# Mutating a minibinder against a Bacillus DUF1292 protein

A leucine ends the chain of the target, a DUF1292 domain-containing protein from Bacillus. It shares the binding site with a hydrophobic strand, a helix bearing two valines, and acidic loops. Nothing here comes from an experiment: the structures and all effects on binding are computed.

Target sequence: MKFYEVNEPYYALIKAKNDENAMTIYTDVVADDDGGLSEEITEVTEAYATIIYSRVNGEDNNVIPVKEVLEHLTNEEEMVLVIDGSLL

Starting minibinder, 90 residues: SSARARNLRIKAAKALRKSLASGDMQAFLDAVVEIVRGESDEIVDSAFSLFRKVLERRRDEIIRVLGSDEGVERLIEETKRRMYEGARLQ

In silico complex, binder last:
């Protein structure tokens, strides 16, 4: 499982099997590809993704519990870990 | 299970943006049913607090469509009802 970051036009951190899947997830739940998505999508390390995701507030403005962060990062589910707050 | 509830929230937020753009809040309620179809009561319980936050975040936009603050409260209650209805579908 790999991790991908997109900064523009809307921020997302995505766990996916490959970059094609990550781009599909982005366009499915974040925003349409404006022609620049393949240039904006960048593979990041698991360590980087862990740090970014661990800093996200969960429900009730508390940080996400460590066990939950680890479960999300290590399970075999492709998912959006972090999404631009303006889209929520 | 919290990963699953978070995924449902993201889908609900997208459905809400689409419904607000079209002015059709029934479309949001129909989408909610499909988003939670077949989910366990545990997942739906977790997801409702998230779906409530999705709606509250865009309260002013929803008021512009529904015409009143009371309309938003009714939408929140109907969302809850449709979530539990959808969860029981196969």
């Amino acid at each position: 499982m790999k991790f991908y970051e997109v900064n523009e036009p809307y921020y997302a951190l995505i766990k996916a099997k490959n970059d094609e899947n990550a781009m599909t997830i982005y366009t499915d739940v974040v925003a349409d590809d404006d022609g620049g998505l393949s240039e904006e999508i960048t593979e990041v390390t698991e360590a980087y993704a862990t740090i970014i995701y661990s800093r996200v507030n969960g429900e009730d403005n508390n940080v996400i519990p460590v066990k939950e962060v680890l479960e999300h990062l290590t399970n075999e589910e492709e998912m959006v870990l972090v999404i631009d707050g303006s889209l929520l | 299970s919290s990963a699953r509830a978070r995924n449902l929230r993201i889908k609900a937020a997208k459905a809400l943006r689409k419904s607000l753009a079209s002015g059709d809040m029934q479309a949001f309620l129909d989408a909610v049913v499909e988003i939670v179809r077949g989910e366990s009561d545990e997942i739906v319980d977790s997801a409702f607090s998230l779906f409530r936050k999705v709606l509250e975040r865009r309260r002013d936009e929803i008021i512009r469509v529904l015409g009143s603050d009371e309309g938003v409260e009714r939408l929140i209650e109907e969302t809850k009802r449709r979530m539990y209805e959808g969860a029981r579908l196969q």

Each step mutates the running best, initially this starting binder.

## Step 1: Ala3→Pro and Leu50→Met

Ala3→Pro with Leu50→Met leaves predicted affinity about level, and neither is kept. In helix 1, proline still rests on target His72 and Met79 but loses alanine's backbone hydrogen bond to His72. In helix 3, methionine meets target Glu59 as leucine does. New links from binder Asn7 and Lys14 bring no net benefit.

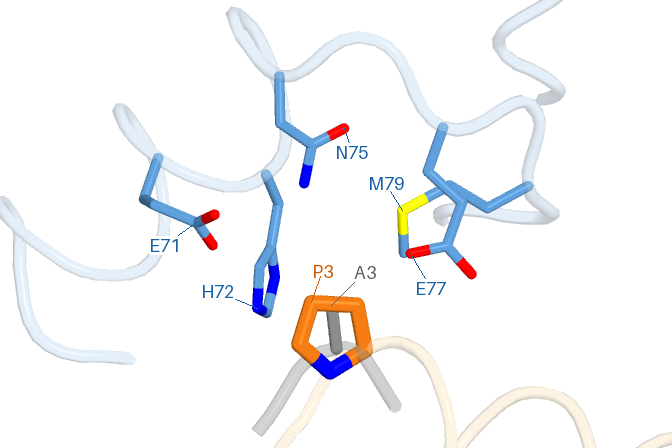
Ala3→Pro near target His72 and Met79, with the old side chain gray, the new one orange and target residues blue. Here and below, any dashes link polar atoms that lie close in one sampled model; the text goes by what most predictions agree on, which may be fewer bonds.

## Step 2: Ala3→Glu and Arg58→Met

Predicted affinity falls with Ala3→Glu and Arg58→Met, so both are dropped. The variant cannot be placed reliably on the target. A charge beside target Met79 may be unwelcome, or the binder may miss Arg58's hydrogen bond from helix 3 to the target Ser86 backbone.

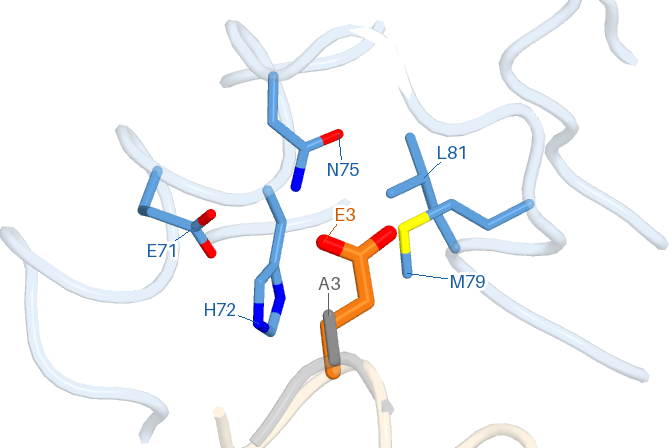
Ala3→Glu, overlaid on the earlier pose, near target His72 and Met79.

## Step 3: Lys53→Tyr

Lys53→Tyr makes little difference to predicted affinity and is set aside. Tyrosine cannot reproduce this helix 3 lysine's salt bridges to target Glu59 and Asp60. They may therefore be dispensable, although the variant's pose is uncertain.

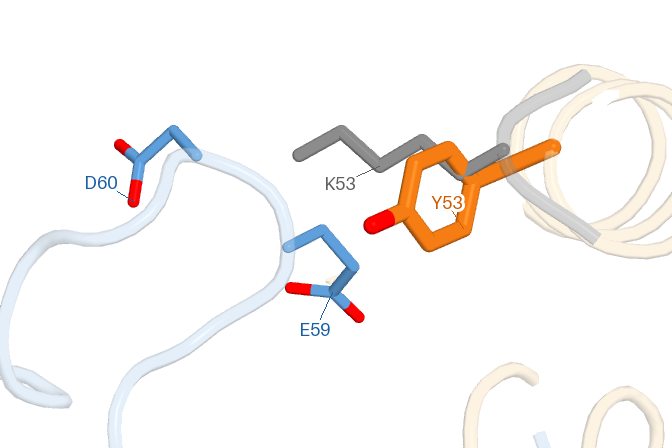
Lys53→Tyr beside target Glu59 and Asp60.

## Step 4: Asp45→Glu

With Asp45→Glu, predicted affinity holds steady and the running best stands. Neither acid makes lasting contact with the target from this helix 3 position.

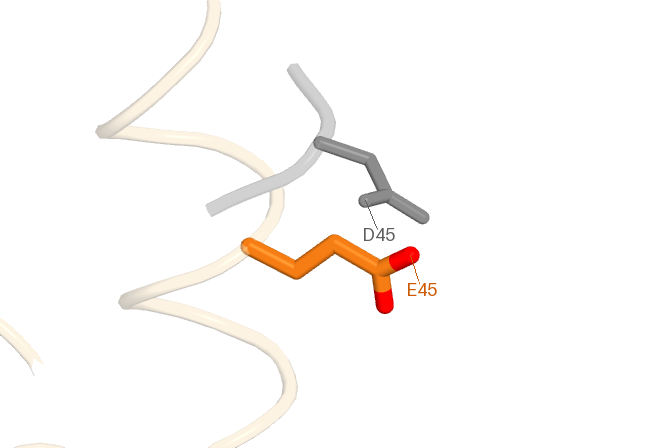
Asp45→Glu, with no target residue near enough to draw.

## Step 5: Asn7→Gln and Ile10→Tyr

Asn7→Gln and Ile10→Tyr bring a large rise in predicted affinity, and both enter the running best. In helix 1, Asn7 has no stable partner, whereas the longer glutamine lies against target Met79 and Val80 and hydrogen-bonds to the Val80 backbone. Tyrosine retains isoleucine's contacts with target Val29, Val80 and Ile83 and also reaches Leu88.

Binder Lys14 trades a bond to the target Asp28 backbone for contact with Val30 and Ala31 and a salt bridge to Asp32, while binder Arg6 and Ala13 lose contacts. Fuller coverage of the hydrophobic surface probably explains the gain, but neither mutation can be credited alone.

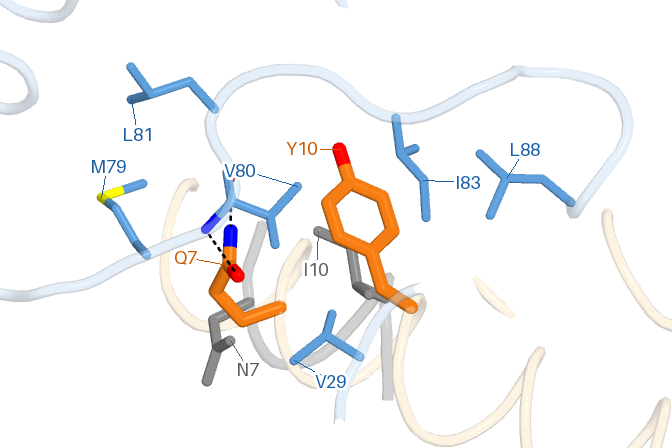
Asn7→Gln and Ile10→Tyr among target Val29, Met79, Val80, Ile83 and Leu88.

## Step 6: Ala3→Ser and Lys14→Ser

Predicted affinity falls sharply with Ala3→Ser and Lys14→Ser, and the pair is discarded. Binder Ser3 only grazes target His72 and leaves Met79. Binder Lys14 stretches along target residues 28 to 31, bonding to the Thr27 backbone and pairing with Asp32; serine reaches only Asp28 and Val29. Either loss could be responsible.

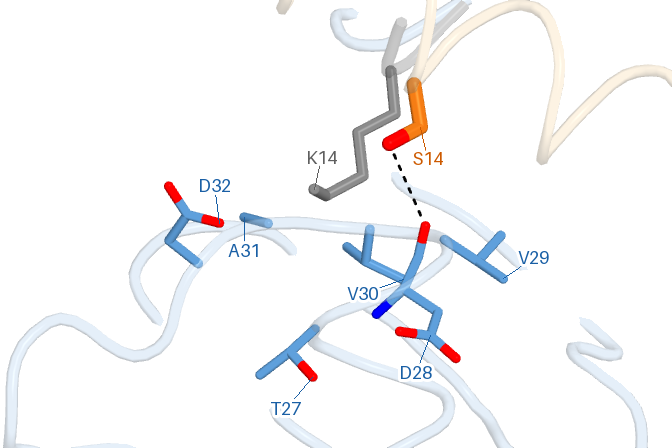
Lys14→Ser beside target Thr27 through Asp32.

## Step 7: Lys53→Pro

Lys53→Pro leaves predicted affinity essentially unchanged and is not adopted. By now the lysine only brushes target Glu59, so there is probably little to lose when proline makes no steady contact. Proline's usual cost within a helix does not show.

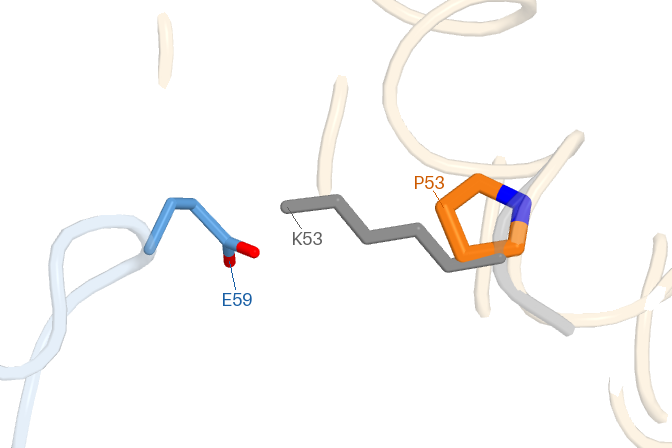
Lys53→Pro near target Glu59.

## Step 8: Tyr10→Val

Tyr10→Val causes a steep fall in predicted affinity, so tyrosine stays. No dependable pose emerges. Valine is presumably too small to span target Val29, Val80, Ile83 and Leu88 as the ring does.

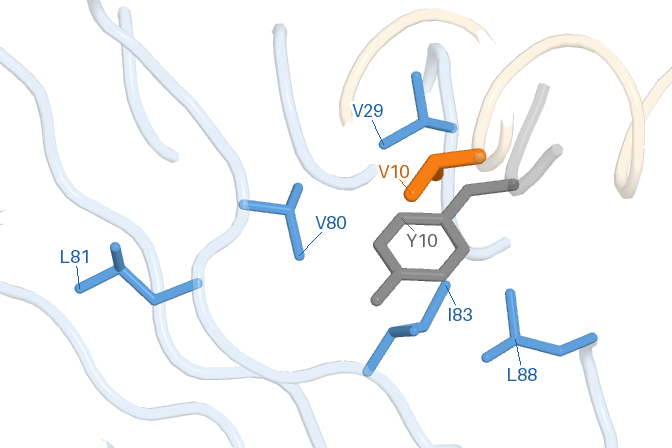
Tyr10→Val among target Val29, Val80, Ile83 and Leu88.

## Step 9: Arg57→Leu

After Arg57→Leu, predicted affinity is much the same, and arginine is retained. Its hydrogen bond from helix 3 to the target Leu88 backbone gives way to a glancing contact, and binder Val54 also leaves that leucine. A new bond from binder Lys53 to the target Glu59 backbone may compensate.

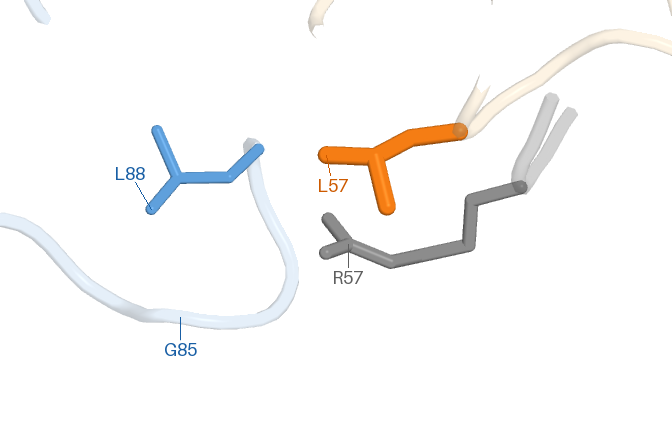
Arg57→Leu near target Gly85 and Leu88.

## Step 10: Arg17→Lys

Predicted affinity falls with Arg17→Lys, which is rejected. From helix 1, arginine hydrogen-bonds to the backbones of target Val30 and Leu87. Lysine still leans on Leu87 but makes neither bond, suggesting that positive charge cannot replace the branched guanidinium group.

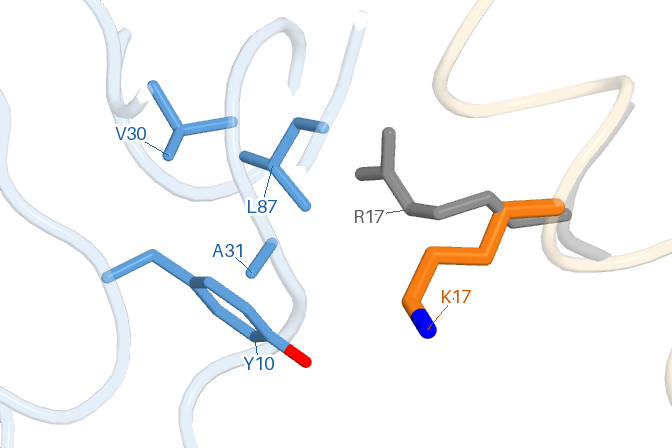
Arg17→Lys near target Val30, Ala31 and Leu87.

## Step 11: Ala3→Pro

With Ala3→Pro alone, predicted affinity rises, and proline joins the running best. Both residues sit against target His72 and Met79, and binder Ser2 loses its bond to target Glu68, so the contacts do not explain the gain. Proline may stiffen the start of helix 1. Its neutral showing in step 1 could reflect the accompanying Leu50→Met or the earlier interface.

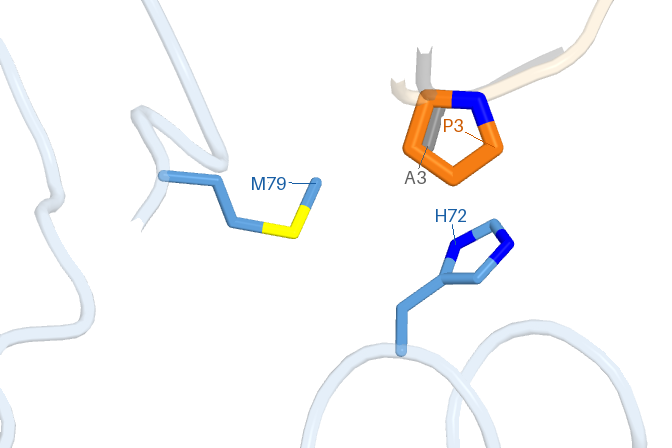
Ala3→Pro beside target His72 and Met79.

## Step 12: Arg58→Met

Arg58→Met produces a large fall in predicted affinity and is dropped. Methionine cannot donate arginine's hydrogen bond to the target Ser86 backbone and finds no stable partner. Binder Arg17 also loses its bond to target Val30, and binder Val54 leaves target Leu88. Arg58 may thus steady the surrounding interface, consistent with step 2.

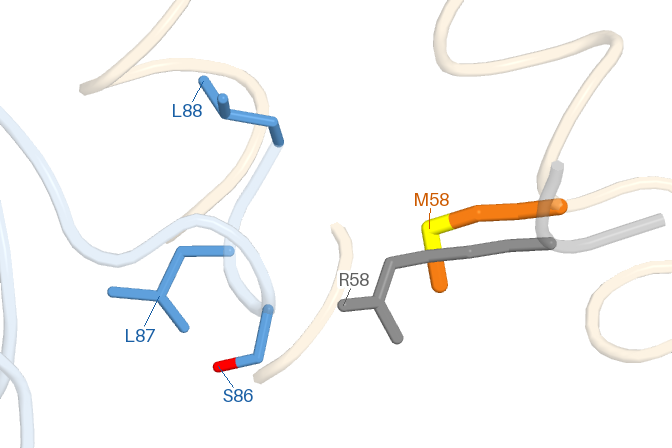
Arg58→Met near target Ser86, Leu87 and Leu88.

## Step 13: Lys53→Arg and Arg57→Tyr

When Lys53→Arg accompanies Arg57→Tyr, predicted affinity falls steeply; neither carries forward. Binder Arg53 gains a bond to the target Glu59 backbone, and tyrosine keeps the contact with target Leu88. Binder Val54 loses that leucine, but it does so harmlessly in step 9, leaving the cause unclear.

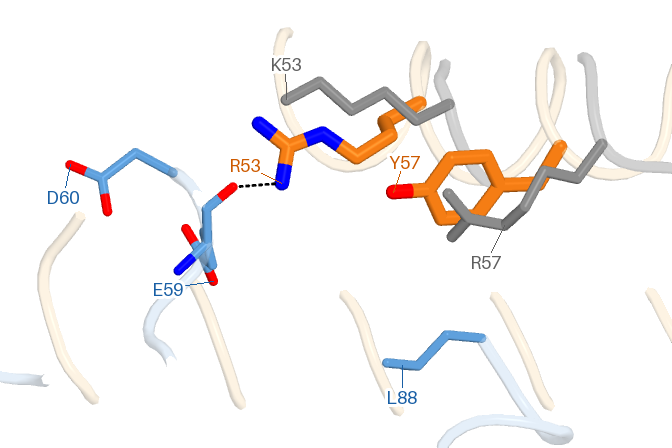
Lys53→Arg and Arg57→Tyr near target Glu59, Asp60 and Leu88.

## Step 14: Leu75→Phe

Leu75→Phe scarcely moves predicted affinity and is not kept. The position lies in helix 4, where neither side chain steadily touches the target.

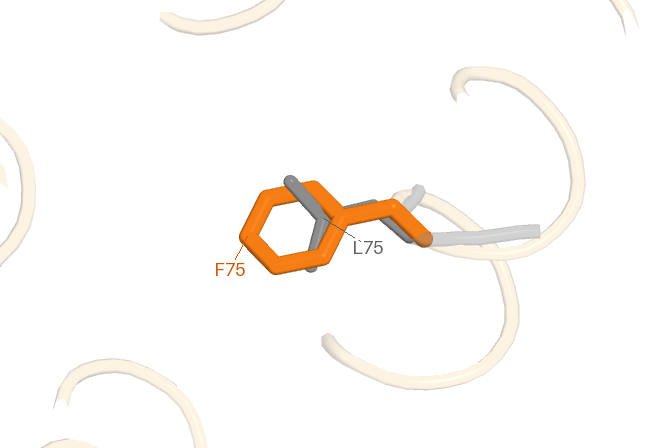
Leu75→Phe, with no target residue close enough to show.

## Step 15: Arg17→Met

Predicted affinity falls sharply with Arg17→Met, so arginine remains. Methionine preserves the nonpolar contact with target Leu87 but cannot donate hydrogen bonds to the Val30 and Leu87 backbones. A new salt bridge from binder Lys18 to target Asp32 apparently fails to compensate.

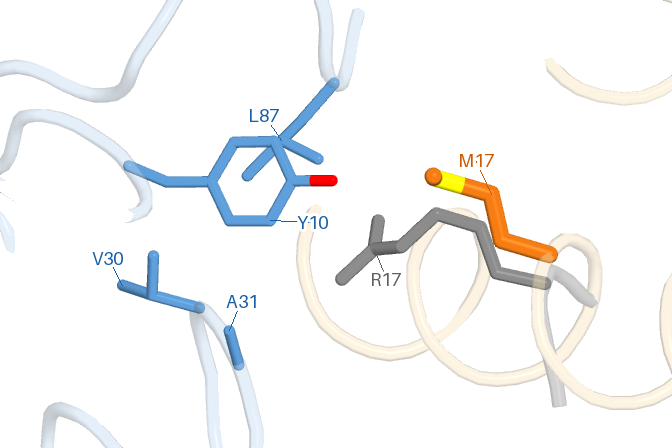
Arg17→Met near target Val30, Ala31 and Leu87.

## Step 16: Arg17→Ile

Arg17→Ile makes predicted affinity fall and is discarded. Again, contact with target Leu87 survives while the backbone bonds vanish. That shared loss probably penalizes all three replacements, though it does not explain why methionine fares worst.

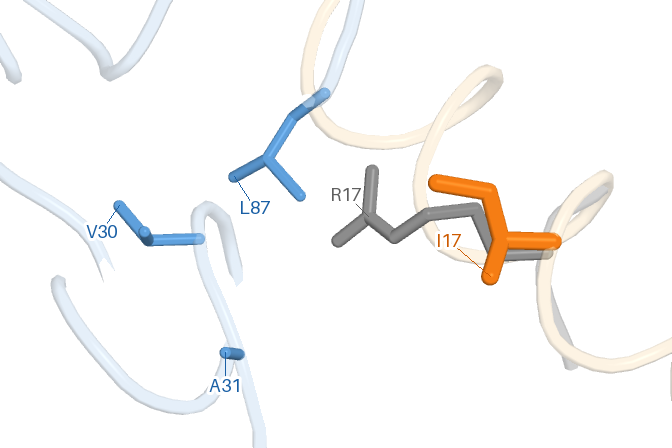
Arg17→Ile beside target Val30, Ala31 and Leu87.

## Step 17: Gln7→Arg and Ala13→Tyr

Gln7→Arg with Ala13→Tyr brings a large fall in predicted affinity, and both are rejected. With no reliable pose, explanations are tentative. Arginine may spoil glutamine's fit on target Met79 and Val80, or tyrosine may crowd target Leu87 and Leu88, which the helix 1 alanine just skims.

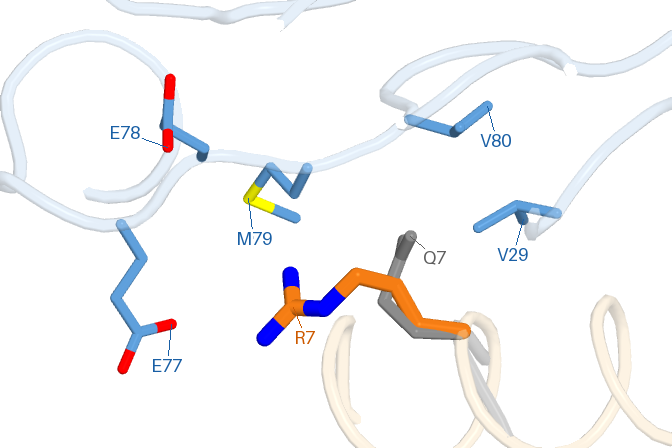
Gln7→Arg, overlaid on the earlier pose, near target Met79 and Val80.

## Step 18: Arg9→Met

Predicted affinity rises with Arg9→Met, giving a new running best. This helix 1 position exchanges a salt bridge to target Glu59 for a light touch on Leu88, while binder Arg58 gains a bond to the target Leu88 backbone. Exposed salt bridges often contribute little, and a closer fit around the target's tail may outweigh this one.

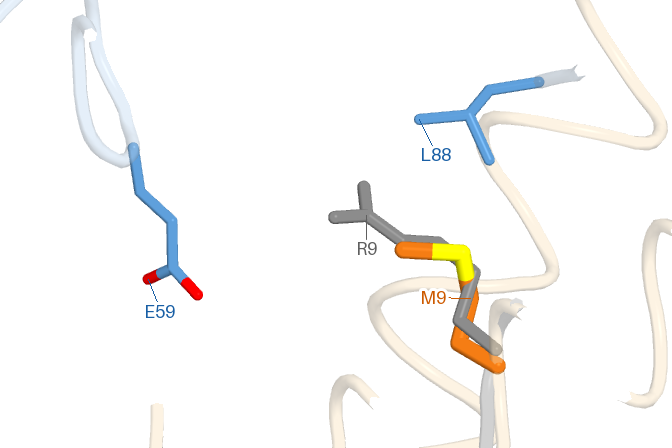
Arg9→Met near target Glu59 and Leu88.

## Step 19: Arg57→Thr

Arg57→Thr leaves predicted affinity about where it is, and the running best stands. Both side chains only graze target Leu88, which suggests a peripheral position.

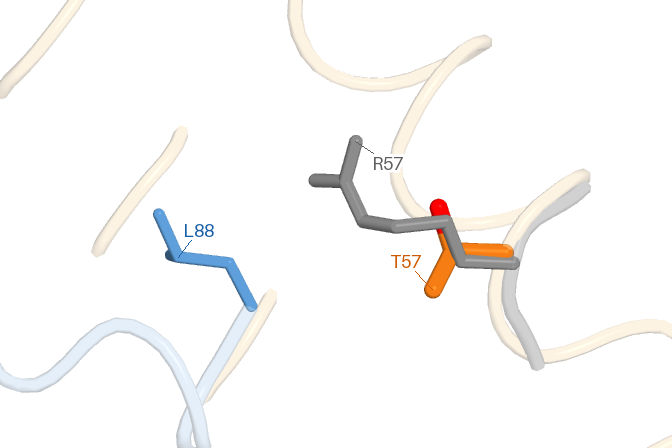
Arg57→Thr near target Leu88.

## The resulting design

The overall best carries Ala3→Pro, Asn7→Gln, Arg9→Met and Ile10→Tyr, and its predicted affinity is far above that of the start. Its interface is modelled with confidence.

Final sequence: SSPRARQLMYKAAKALRKSLASGDMQAFLDAVVEIVRGESDEIVDSAFSLFRKVLERRRDEIIRVLGSDEGVERLIEETKRRMYEGARLQ

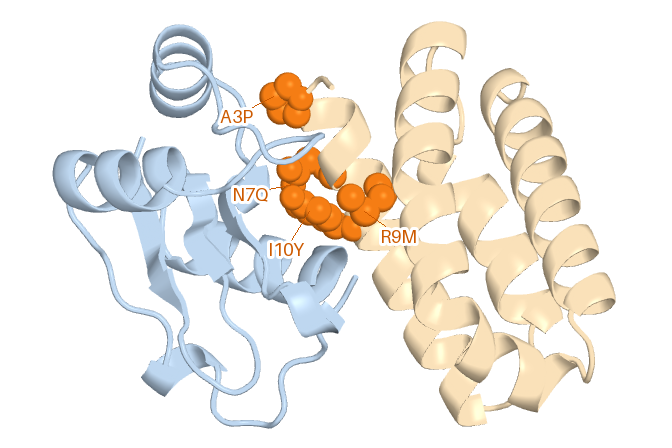
The final complex, with the target pale blue, the binder pale orange and mutated side chains as orange spheres.

## What this target wants from a binder

The predictions favor a helix that covers the target's hydrophobic patch. That means a large aromatic residue at binder position 10, spanning target Val29, Val80, Ile83 and Leu88, together with glutamine at binder position 7 to reach the strand's backbone. In that setting, proline suits binder position 3 and methionine suits position 9.

Around the patch, they favor long hydrogen-bond donors: binder Arg17 bridging the target Val30 and Leu87 backbones, and binder Arg58 holding the backbone of target Ser86 through Leu88. Binder Lys14, paired with target Asp32, probably helps too, although it is never mutated alone.

Salt bridges to target Glu59 appear dispensable, and the single mutations tried at binder positions 45, 53, 57 and 75 change little. The predictions disfavor shrinking position 10, replacing Arg17 even with lysine, and giving up Arg58's hydrogen bonds. They also disfavor the binder combinations Ser3 with Ser14, Arg53 with Tyr57, and Arg7 with Tyr13.